# Mutations in a nanobody designed against a TrkA domain protein

The target is a TrkA domain protein from Actinomycetes.

Target sequence: MGHGIKVTELFGIGTKYEIACSRQQRLAVVHLKDGRRELYAFEAGGNADEPSAVIHLDEEEARRVAAVLLGTYFQD

Starting nanobody, numbered sequentially: QLQLVESGGGLVQAGGSMRLSCAASGTIGLYIMGWHRQAPGKQRELVAKIYRDITVYDDSVKGRFTISRDNTKNTVYLQMNSLKVEDTAVYYCAAPGVPAPSEIYWGQGTQVTVSS

Structure prediction before any mutation:
């Protein structure tokens, strides 16, 4: 993927973000209009209709995942 | 390959009710399932769609139509109440995917005729 994140509007439902990762893997993140998130993972060569995982996150869980991924999470 | 088969259409008097069903040949959990309709001489238009528990309705049917799904039966329903002659159309089930491939699966359609 030459230009980072592909953004698709799912009219009335939310917004989908697709991220090409290394090793030909992909992530898709769906921001539902009510604030929930869905994280889809795809293995290299995987079928778009067959994600290897679907993770449901609320807004707070999404913040923690983001902080951990960026290395900005601090334990109490 | 998802196959969709609509049923439940027919003739009904204005003010009446009818329930359409759309049976899918596989799991529907990853799809935005929906109903569209096409009256003679008009473009096919969205009636309602559902993803998880999020529903979207065309303004002309809000309060009268209810879309629902049963994932254990891989089936989507459209409950149509307070039917009007204007609701007369062929109703199609549709399944655009999430993650959204460019391909949309369509059923063959079921006729709904509302007589005055």
């Amino acid at each position: 993927m030459g230009h980072g994140i592909k953004v698709t509007e799912l009219f009335g439902i939310g917004t989908k973000y697709e991220i090409a990762c290394s090793r030909q893997q992909r992530l898709a993140v769906v921001h539902l209009k009510d604030g929930r998130r869905e994280l889809y993972a795809f293995e290299a060569g995987g079928n778009a209709d067959e994600p290897s995982a679907v993770i449901h996150l609320d807004e707070e869980e999404a913040r923690r995942v983001a902080a951990v991924l960026l290395g900005t999470y601090f334990q109490d | 390959q998802l196959q969709l088969v609509e049923s439940g259409g027919g003739l009904v008097q204005a003010g009446g009710s009818m329930r359409l069903s759309c049976a899918a040949s596989g799991t529907i959990g990853l799809y935005i399932m929906g109903w569209h309709r096409q009256a003679p001489g008009k473009q096919r238009e969205l009636v309602a769609k559902i993803y998880r528990d999020i529903t979207v309705y065309d303004d002309s049917v809000k309060g009268r139509f209810t879309i629902s799904r049963d994932n254990t039966k891989n089936t989507v329903y459209l409950q149509m109440n307070s039917l009007k002659v204007e609701d007369t159309a062929v109703y199609y089930c549709a399944a655009p995917g999430v993650p959204a491939p460019s391909e949309i699966y369509w059923g063959q359609g079921t006729q709904v005729t509302v007589s005055s």

All structures and effects on binding here are computed rather than measured, and may be mistaken.

## Tyr51Arg

Predicted affinity falls sharply with Tyr51Arg in CDR2. The original tyrosine rests against target Ile13, Leu32 and Glu38 and hydrogen-bonds to Glu38 and Tyr40. The arginine variant cannot be placed reliably, perhaps because a charged chain suits this partly nonpolar patch poorly.

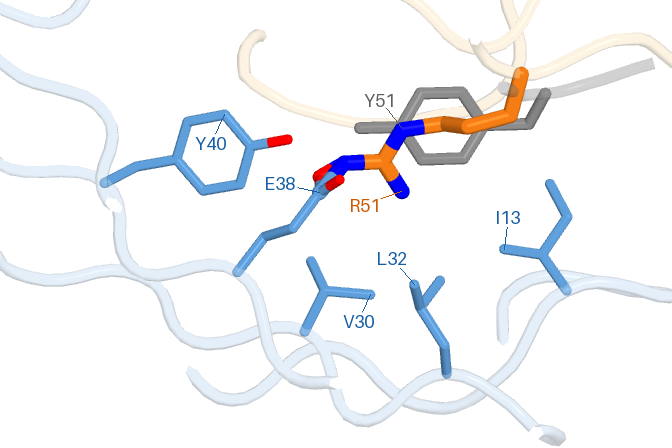
Tyr51Arg, with the old side chain gray, the new one orange, and target Ile13, Leu32, Glu38 and Tyr40 blue. Here and below, any dashes link polar atoms that lie close in one sampled model; some don't hold up in repeat predictions, and the text doesn't count them.

## Tyr51Phe/Val56Asp

The CDR2 pair Tyr51Phe/Val56Asp is expected to hurt. Phenylalanine keeps the ring's packing but loses both hydrogen bonds, while aspartate puts a charge where valine lay against target Gly12. Binder Val98 gains a backbone hydrogen bond to target Lys16. This variant alone cannot assign the loss to either mutation.

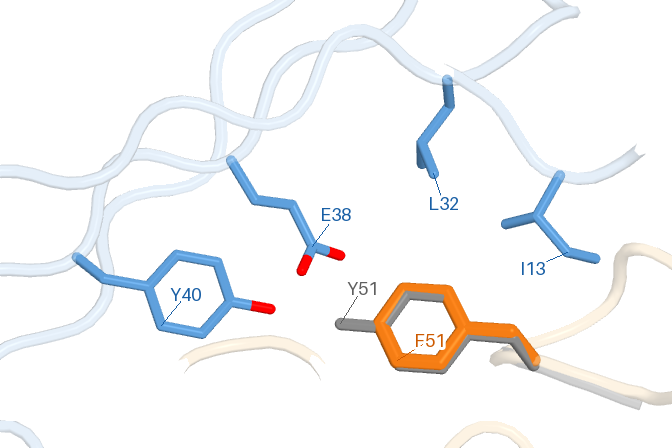
Tyr51Phe beside target Ile13, Leu32, Glu38 and Tyr40.

## Val98Glu

Val98Glu in CDR3 leaves predicted affinity essentially unchanged. Valine only grazes target Leu10, Val30 and Tyr40, whereas glutamate lies against Leu10 and forms a salt bridge with Lys16. The cost of stripping water from the charges may cancel their attraction. Valine stays.

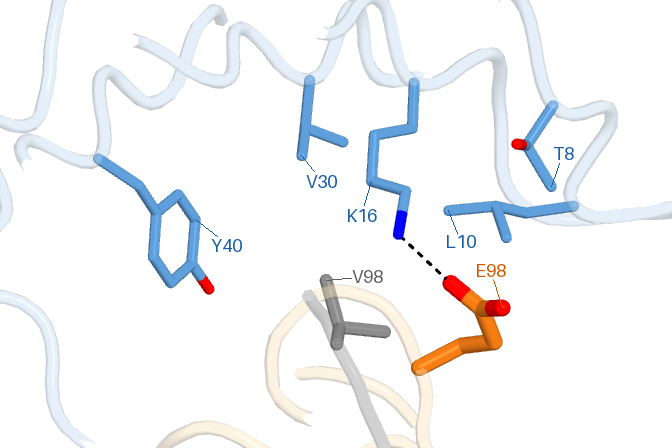
Val98Glu among target Leu10, Lys16, Val30 and Tyr40.

## Asp53Trp

With Asp53Trp in CDR2, the nanobody is expected to be a much weaker binder. Aspartate pairs with target Arg36, though it also sits near the like-charged Asp34. Tryptophan yields no dependable model of the complex, and its bulk may be hard to accommodate here.

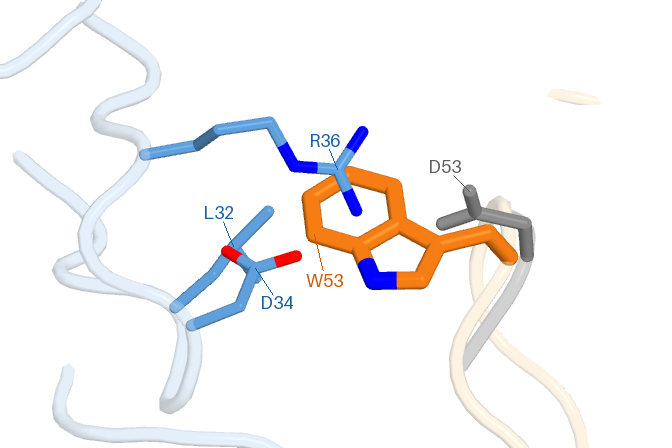
Asp53Trp laid onto the earlier design's pose, with target Leu32, Asp34 and Arg36.

## Tyr31Lys

Predicted affinity is lower for Tyr31Lys in CDR1. Tyrosine just brushes target Asp49, and lysine forms a salt bridge with it. The contacts do not explain the decline.

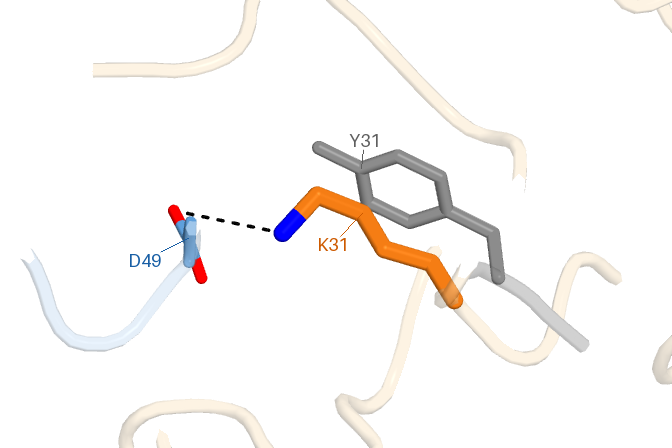
Tyr31Lys next to target Asp49.

## Arg52Trp

Arg52Trp in CDR2 is expected to hurt binding. Arginine makes a salt bridge to target Glu38 that a neutral indole cannot reproduce. Losing it is a plausible cause, although the variant's position on the target is uncertain.

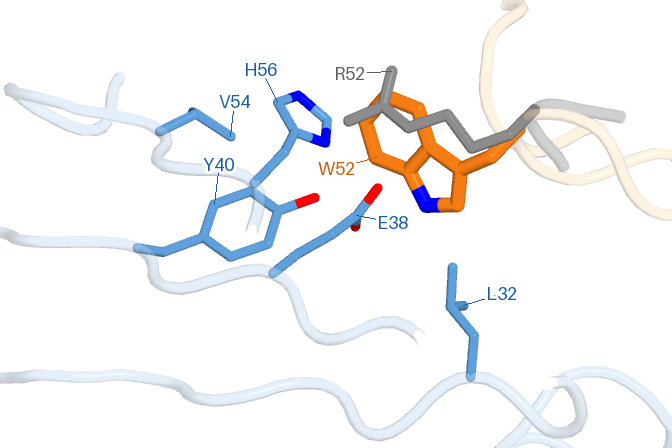
Arg52Trp laid onto the earlier design's pose, with target Leu32, Glu38, Tyr40 and His56.

## Ile54His

Ile54His in CDR2 gives a far lower predicted affinity. Isoleucine nestles against target Ile13 and Leu32, and a polar imidazole is probably a poor match for these aliphatic side chains. No reliable complex emerges, and the starting design remains the running best.

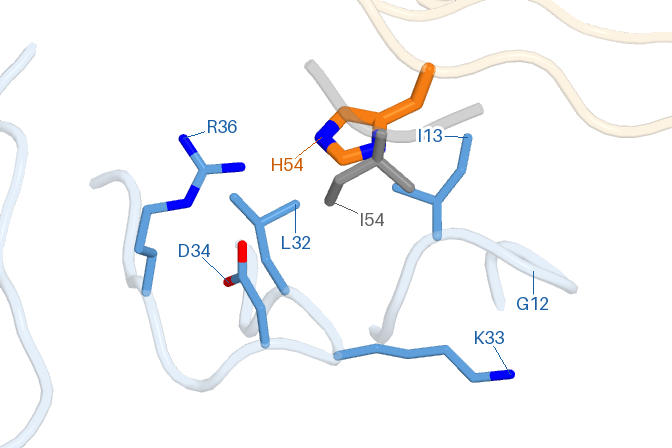
Ile54His near target Ile13, Leu32, Lys33 and Asp34.

## Gly97Phe/Pro101Gly

Predicted affinity rises with Gly97Phe/Pro101Gly in CDR3. Position 97, previously without a steady partner, now lays a ring against target Asp49. At position 101, a proline that skims Asp49 gives way to a glycine whose backbone hydrogen-bonds to target Lys16 and Glu18. Binder Val98 also gains a backbone bond to target Lys16.

Removing proline frees an amide hydrogen and may let the loop settle against the target's strand, but the two mutations' contributions cannot be separated. Both enter the running best.

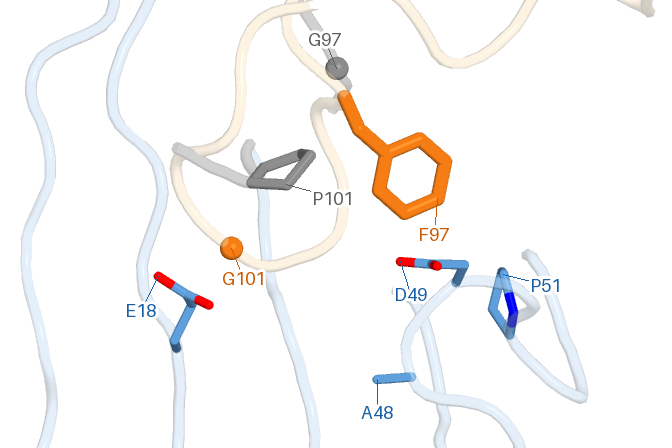
Gly97Phe/Pro101Gly with target Glu18, Ala48, Asp49 and Pro51.

## Tyr51Arg/Val98Leu

Tyr51Arg/Val98Leu is expected to hurt severely. In the running best, Tyr51 covers target Ile13 and Leu32, and the backbone of Val98 bonds to target Lys16. The variant is too uncertainly placed to compare contacts. Arginine's earlier effect on its own makes it the likelier cause, leaving the effect of leucine unknown.

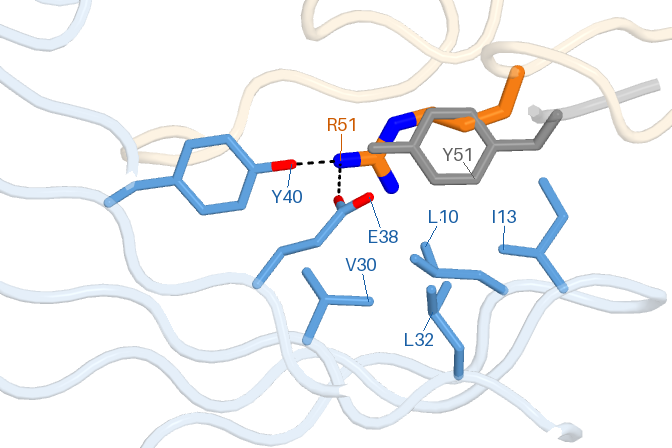
Tyr51Arg among target Ile13, Val30, Leu32, Glu38 and Tyr40.

## Pro99Lys

The CDR3 variant Pro99Lys is expected to be a weaker binder. Like proline, lysine contacts target Tyr40 and Phe42, and it also reaches Asp49 and Pro51 and hydrogen-bonds to the backbones of Ala48 and Asp49. Binder Tyr105 gains a hydrogen bond to target Asp49, but binder Ala100 leaves target Phe42. Proline's hold on the loop's shape may be worth more than the added bonds.

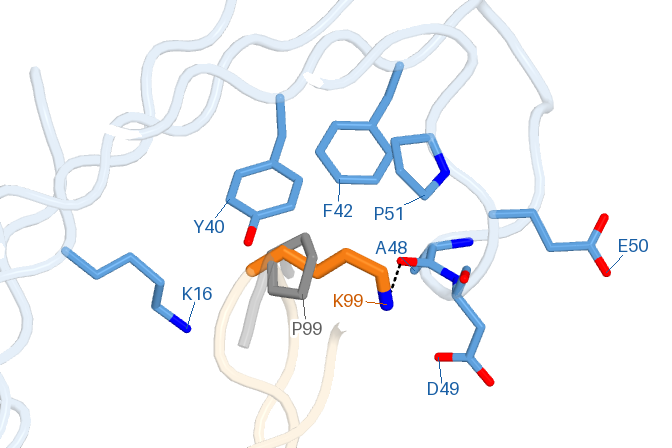
Pro99Lys beside target Tyr40, Phe42, Ala48, Asp49 and Pro51.

## Ala100Tyr

Predicted affinity stays about level with Ala100Tyr in CDR3. Alanine already touches target Phe42, and tyrosine extends the contact to Glu18 and Arg26. These charged neighbours may offer a ring little reward, and the mutation is not kept.

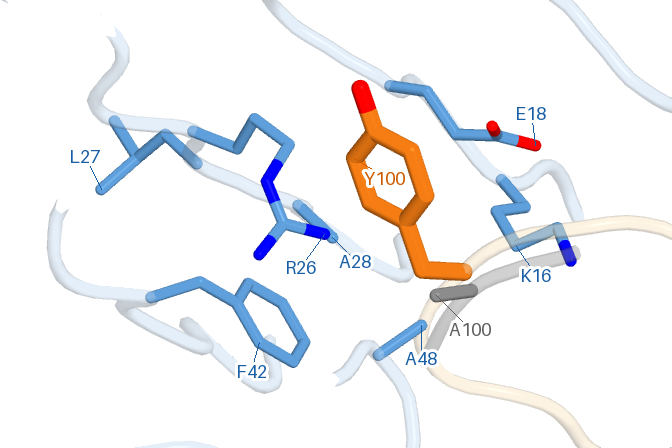
Ala100Tyr with target Glu18, Arg26 and Phe42.

## Tyr51Phe

Tyr51Phe by itself is expected to help, and it joins the running best. The ring still meets target Ile13, Leu32 and Glu38, without the hydrogen bonds to Glu38 and Tyr40. Meanwhile, binder Val98 replaces binder Leu30 against target Tyr40.

The hydroxyl's bonds may not repay the cost of burying it. This result also points to Val56Asp as the liability in the earlier pair, although CDR3 has changed in between.

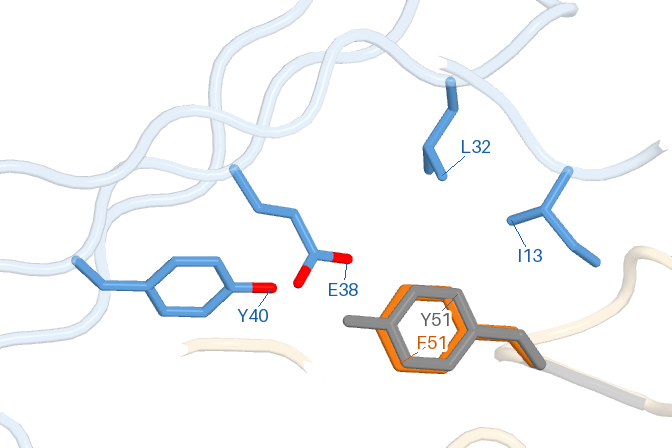
Tyr51Phe with target Ile13, Leu32, Glu38 and Tyr40.

## Arg52Gly

With Arg52Gly, predicted affinity falls steeply. Glycine makes no lasting contact, so the salt bridge to target Glu38 disappears. Binder Asp53 also loses its pairing with target Arg36 and its proximity to Asp34, while binder Leu30 returns to target Tyr40. Together with the tryptophan variant, this suggests that arginine anchors this stretch of CDR2.

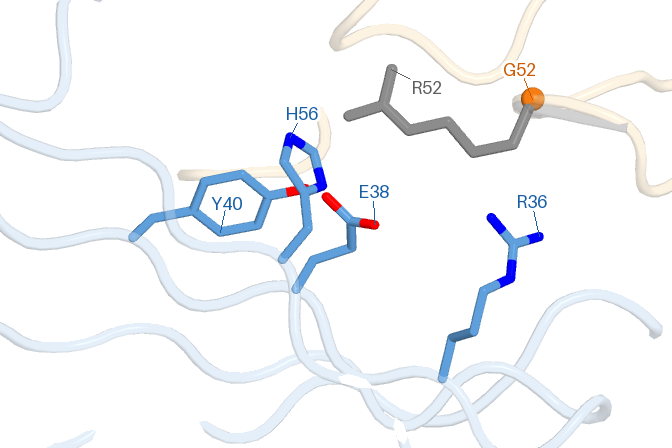
Arg52Gly near target Arg36, Glu38, Tyr40 and His56.

## Asp53Gly

Predicted affinity is higher with Asp53Gly, which is carried forward. Glycine has no steady partner, giving up the salt bridge to target Arg36 but also the repulsion from Asp34. Binder Arg52 now lies against target Leu32 and Glu38 and makes a backbone hydrogen bond to Arg36, while binder Phe51 loses touch with target Glu38.

A small, flexible residue seems to let its neighbour fit more closely, which would also account for the poor showing of tryptophan here.

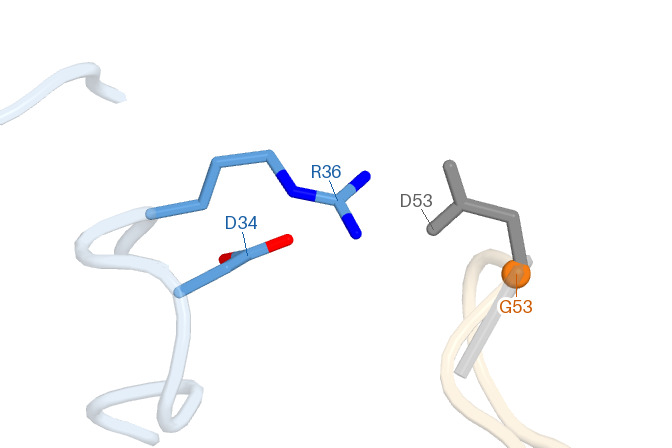
Asp53Gly beside target Asp34 and Arg36.

## Pro96Tyr

The CDR3 variant Pro96Tyr is expected to be a stronger binder and becomes the running best. Where proline makes no consistent contact, tyrosine rests on target Leu10 and hydrogen-bonds to Lys16. Binder Ile32 also gains contact with target Ile13. A nonpolar ring with a polar tip appears well suited to a leucine and lysine lying close together.

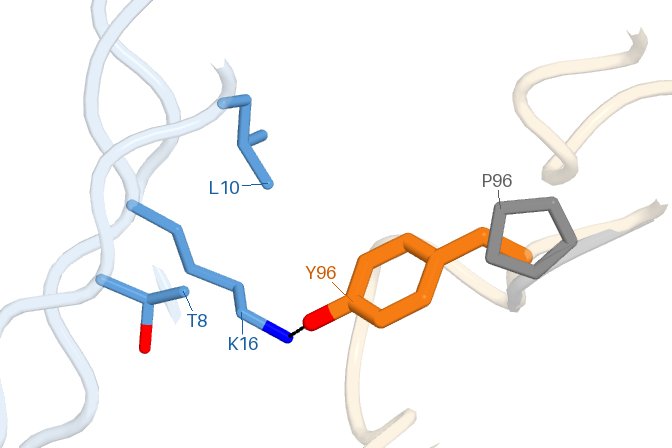
Pro96Tyr with target Thr8, Leu10 and Lys16.

## Leu30Arg

Leu30Arg in CDR1 lowers predicted affinity. Leucine's packing against target Pro51 and Val54 is traded for a salt bridge to Glu50. Binder Phe51 regains target Glu38, but binder Val98 and Pro99 part from target Tyr40 and Phe42, respectively. The ion pair probably cannot make up for the lost nonpolar contact.

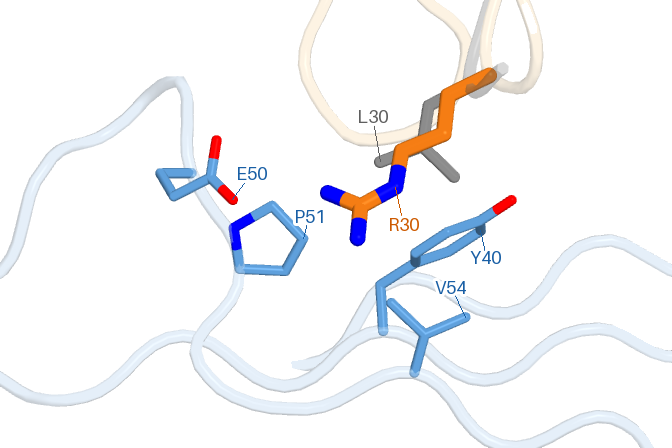
Leu30Arg among target Tyr40, Glu50, Pro51 and Val54.

## Ile54Trp

Ile54Trp is expected to hurt greatly. Isoleucine fits against target Ile13, Leu32 and Lys33, whereas tryptophan meets Lys33 and Asp34. Binder Arg52 loses its hold on target Leu32 and Arg36, and binder Leu30 leaves target Val54, although binder Lys49 picks up target Ile13. As with histidine, a flat ring seems a poor substitute for a compact aliphatic side chain.

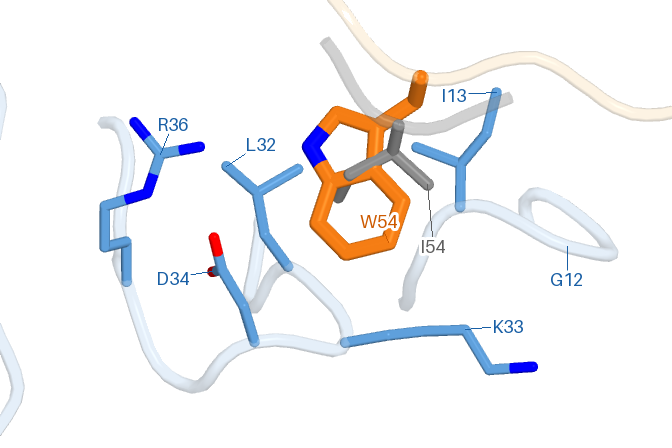
Ile54Trp near target Ile13, Leu32, Lys33 and Asp34.

## Tyr51Phe/Asp53Gly/Pro96Tyr/Gly97Phe/Pro101Gly

The best design overall carries Tyr51Phe/Asp53Gly/Pro96Tyr/Gly97Phe/Pro101Gly. Its predicted affinity is far higher than that of the starting nanobody, and its interface is modelled with confidence.

Final sequence: QLQLVESGGGLVQAGGSMRLSCAASGTIGLYIMGWHRQAPGKQRELVAKIFRGITVYDDSVKGRFTISRDNTKNTVYLQMNSLKVEDTAVYYCAAYFVPAGSEIYWGQGTQVTVSS

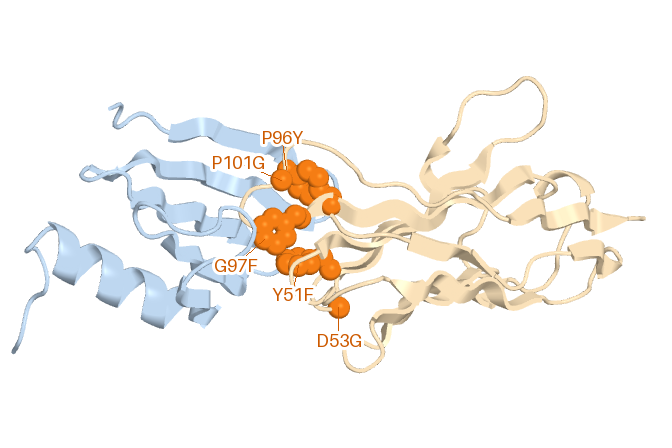
The whole final complex, with the target pale blue, the binder pale orange and the side chains that differ from the start as orange spheres.

In CDR2, the predictions favor nonpolar cover for target Ile13 and Leu32, supplied by phenylalanine at binder position 51 and isoleucine at 54, probably supported by valine at 56. They also favor arginine at 52 to pair with target Glu38, with glycine beside it at 53.

In CDR3, they favor tyrosine at 96 for target Leu10 and Lys16, and proline at 99 for target Tyr40 and Phe42. Phenylalanine at 97 and glycine at 101 are supported as a pair, in a loop whose backbone bonds to target Lys16. In CDR1, leucine at 30 suits target Pro51 and Val54.

The predictions argue against positive charge at binder positions 30, 31, 51 and 99, against tryptophan at 52 to 54, and against glycine at 52 or histidine at 54. On this surface, they reward well-fitted nonpolar packing and retention of the Arg52 anchor more reliably than the addition of new salt bridges.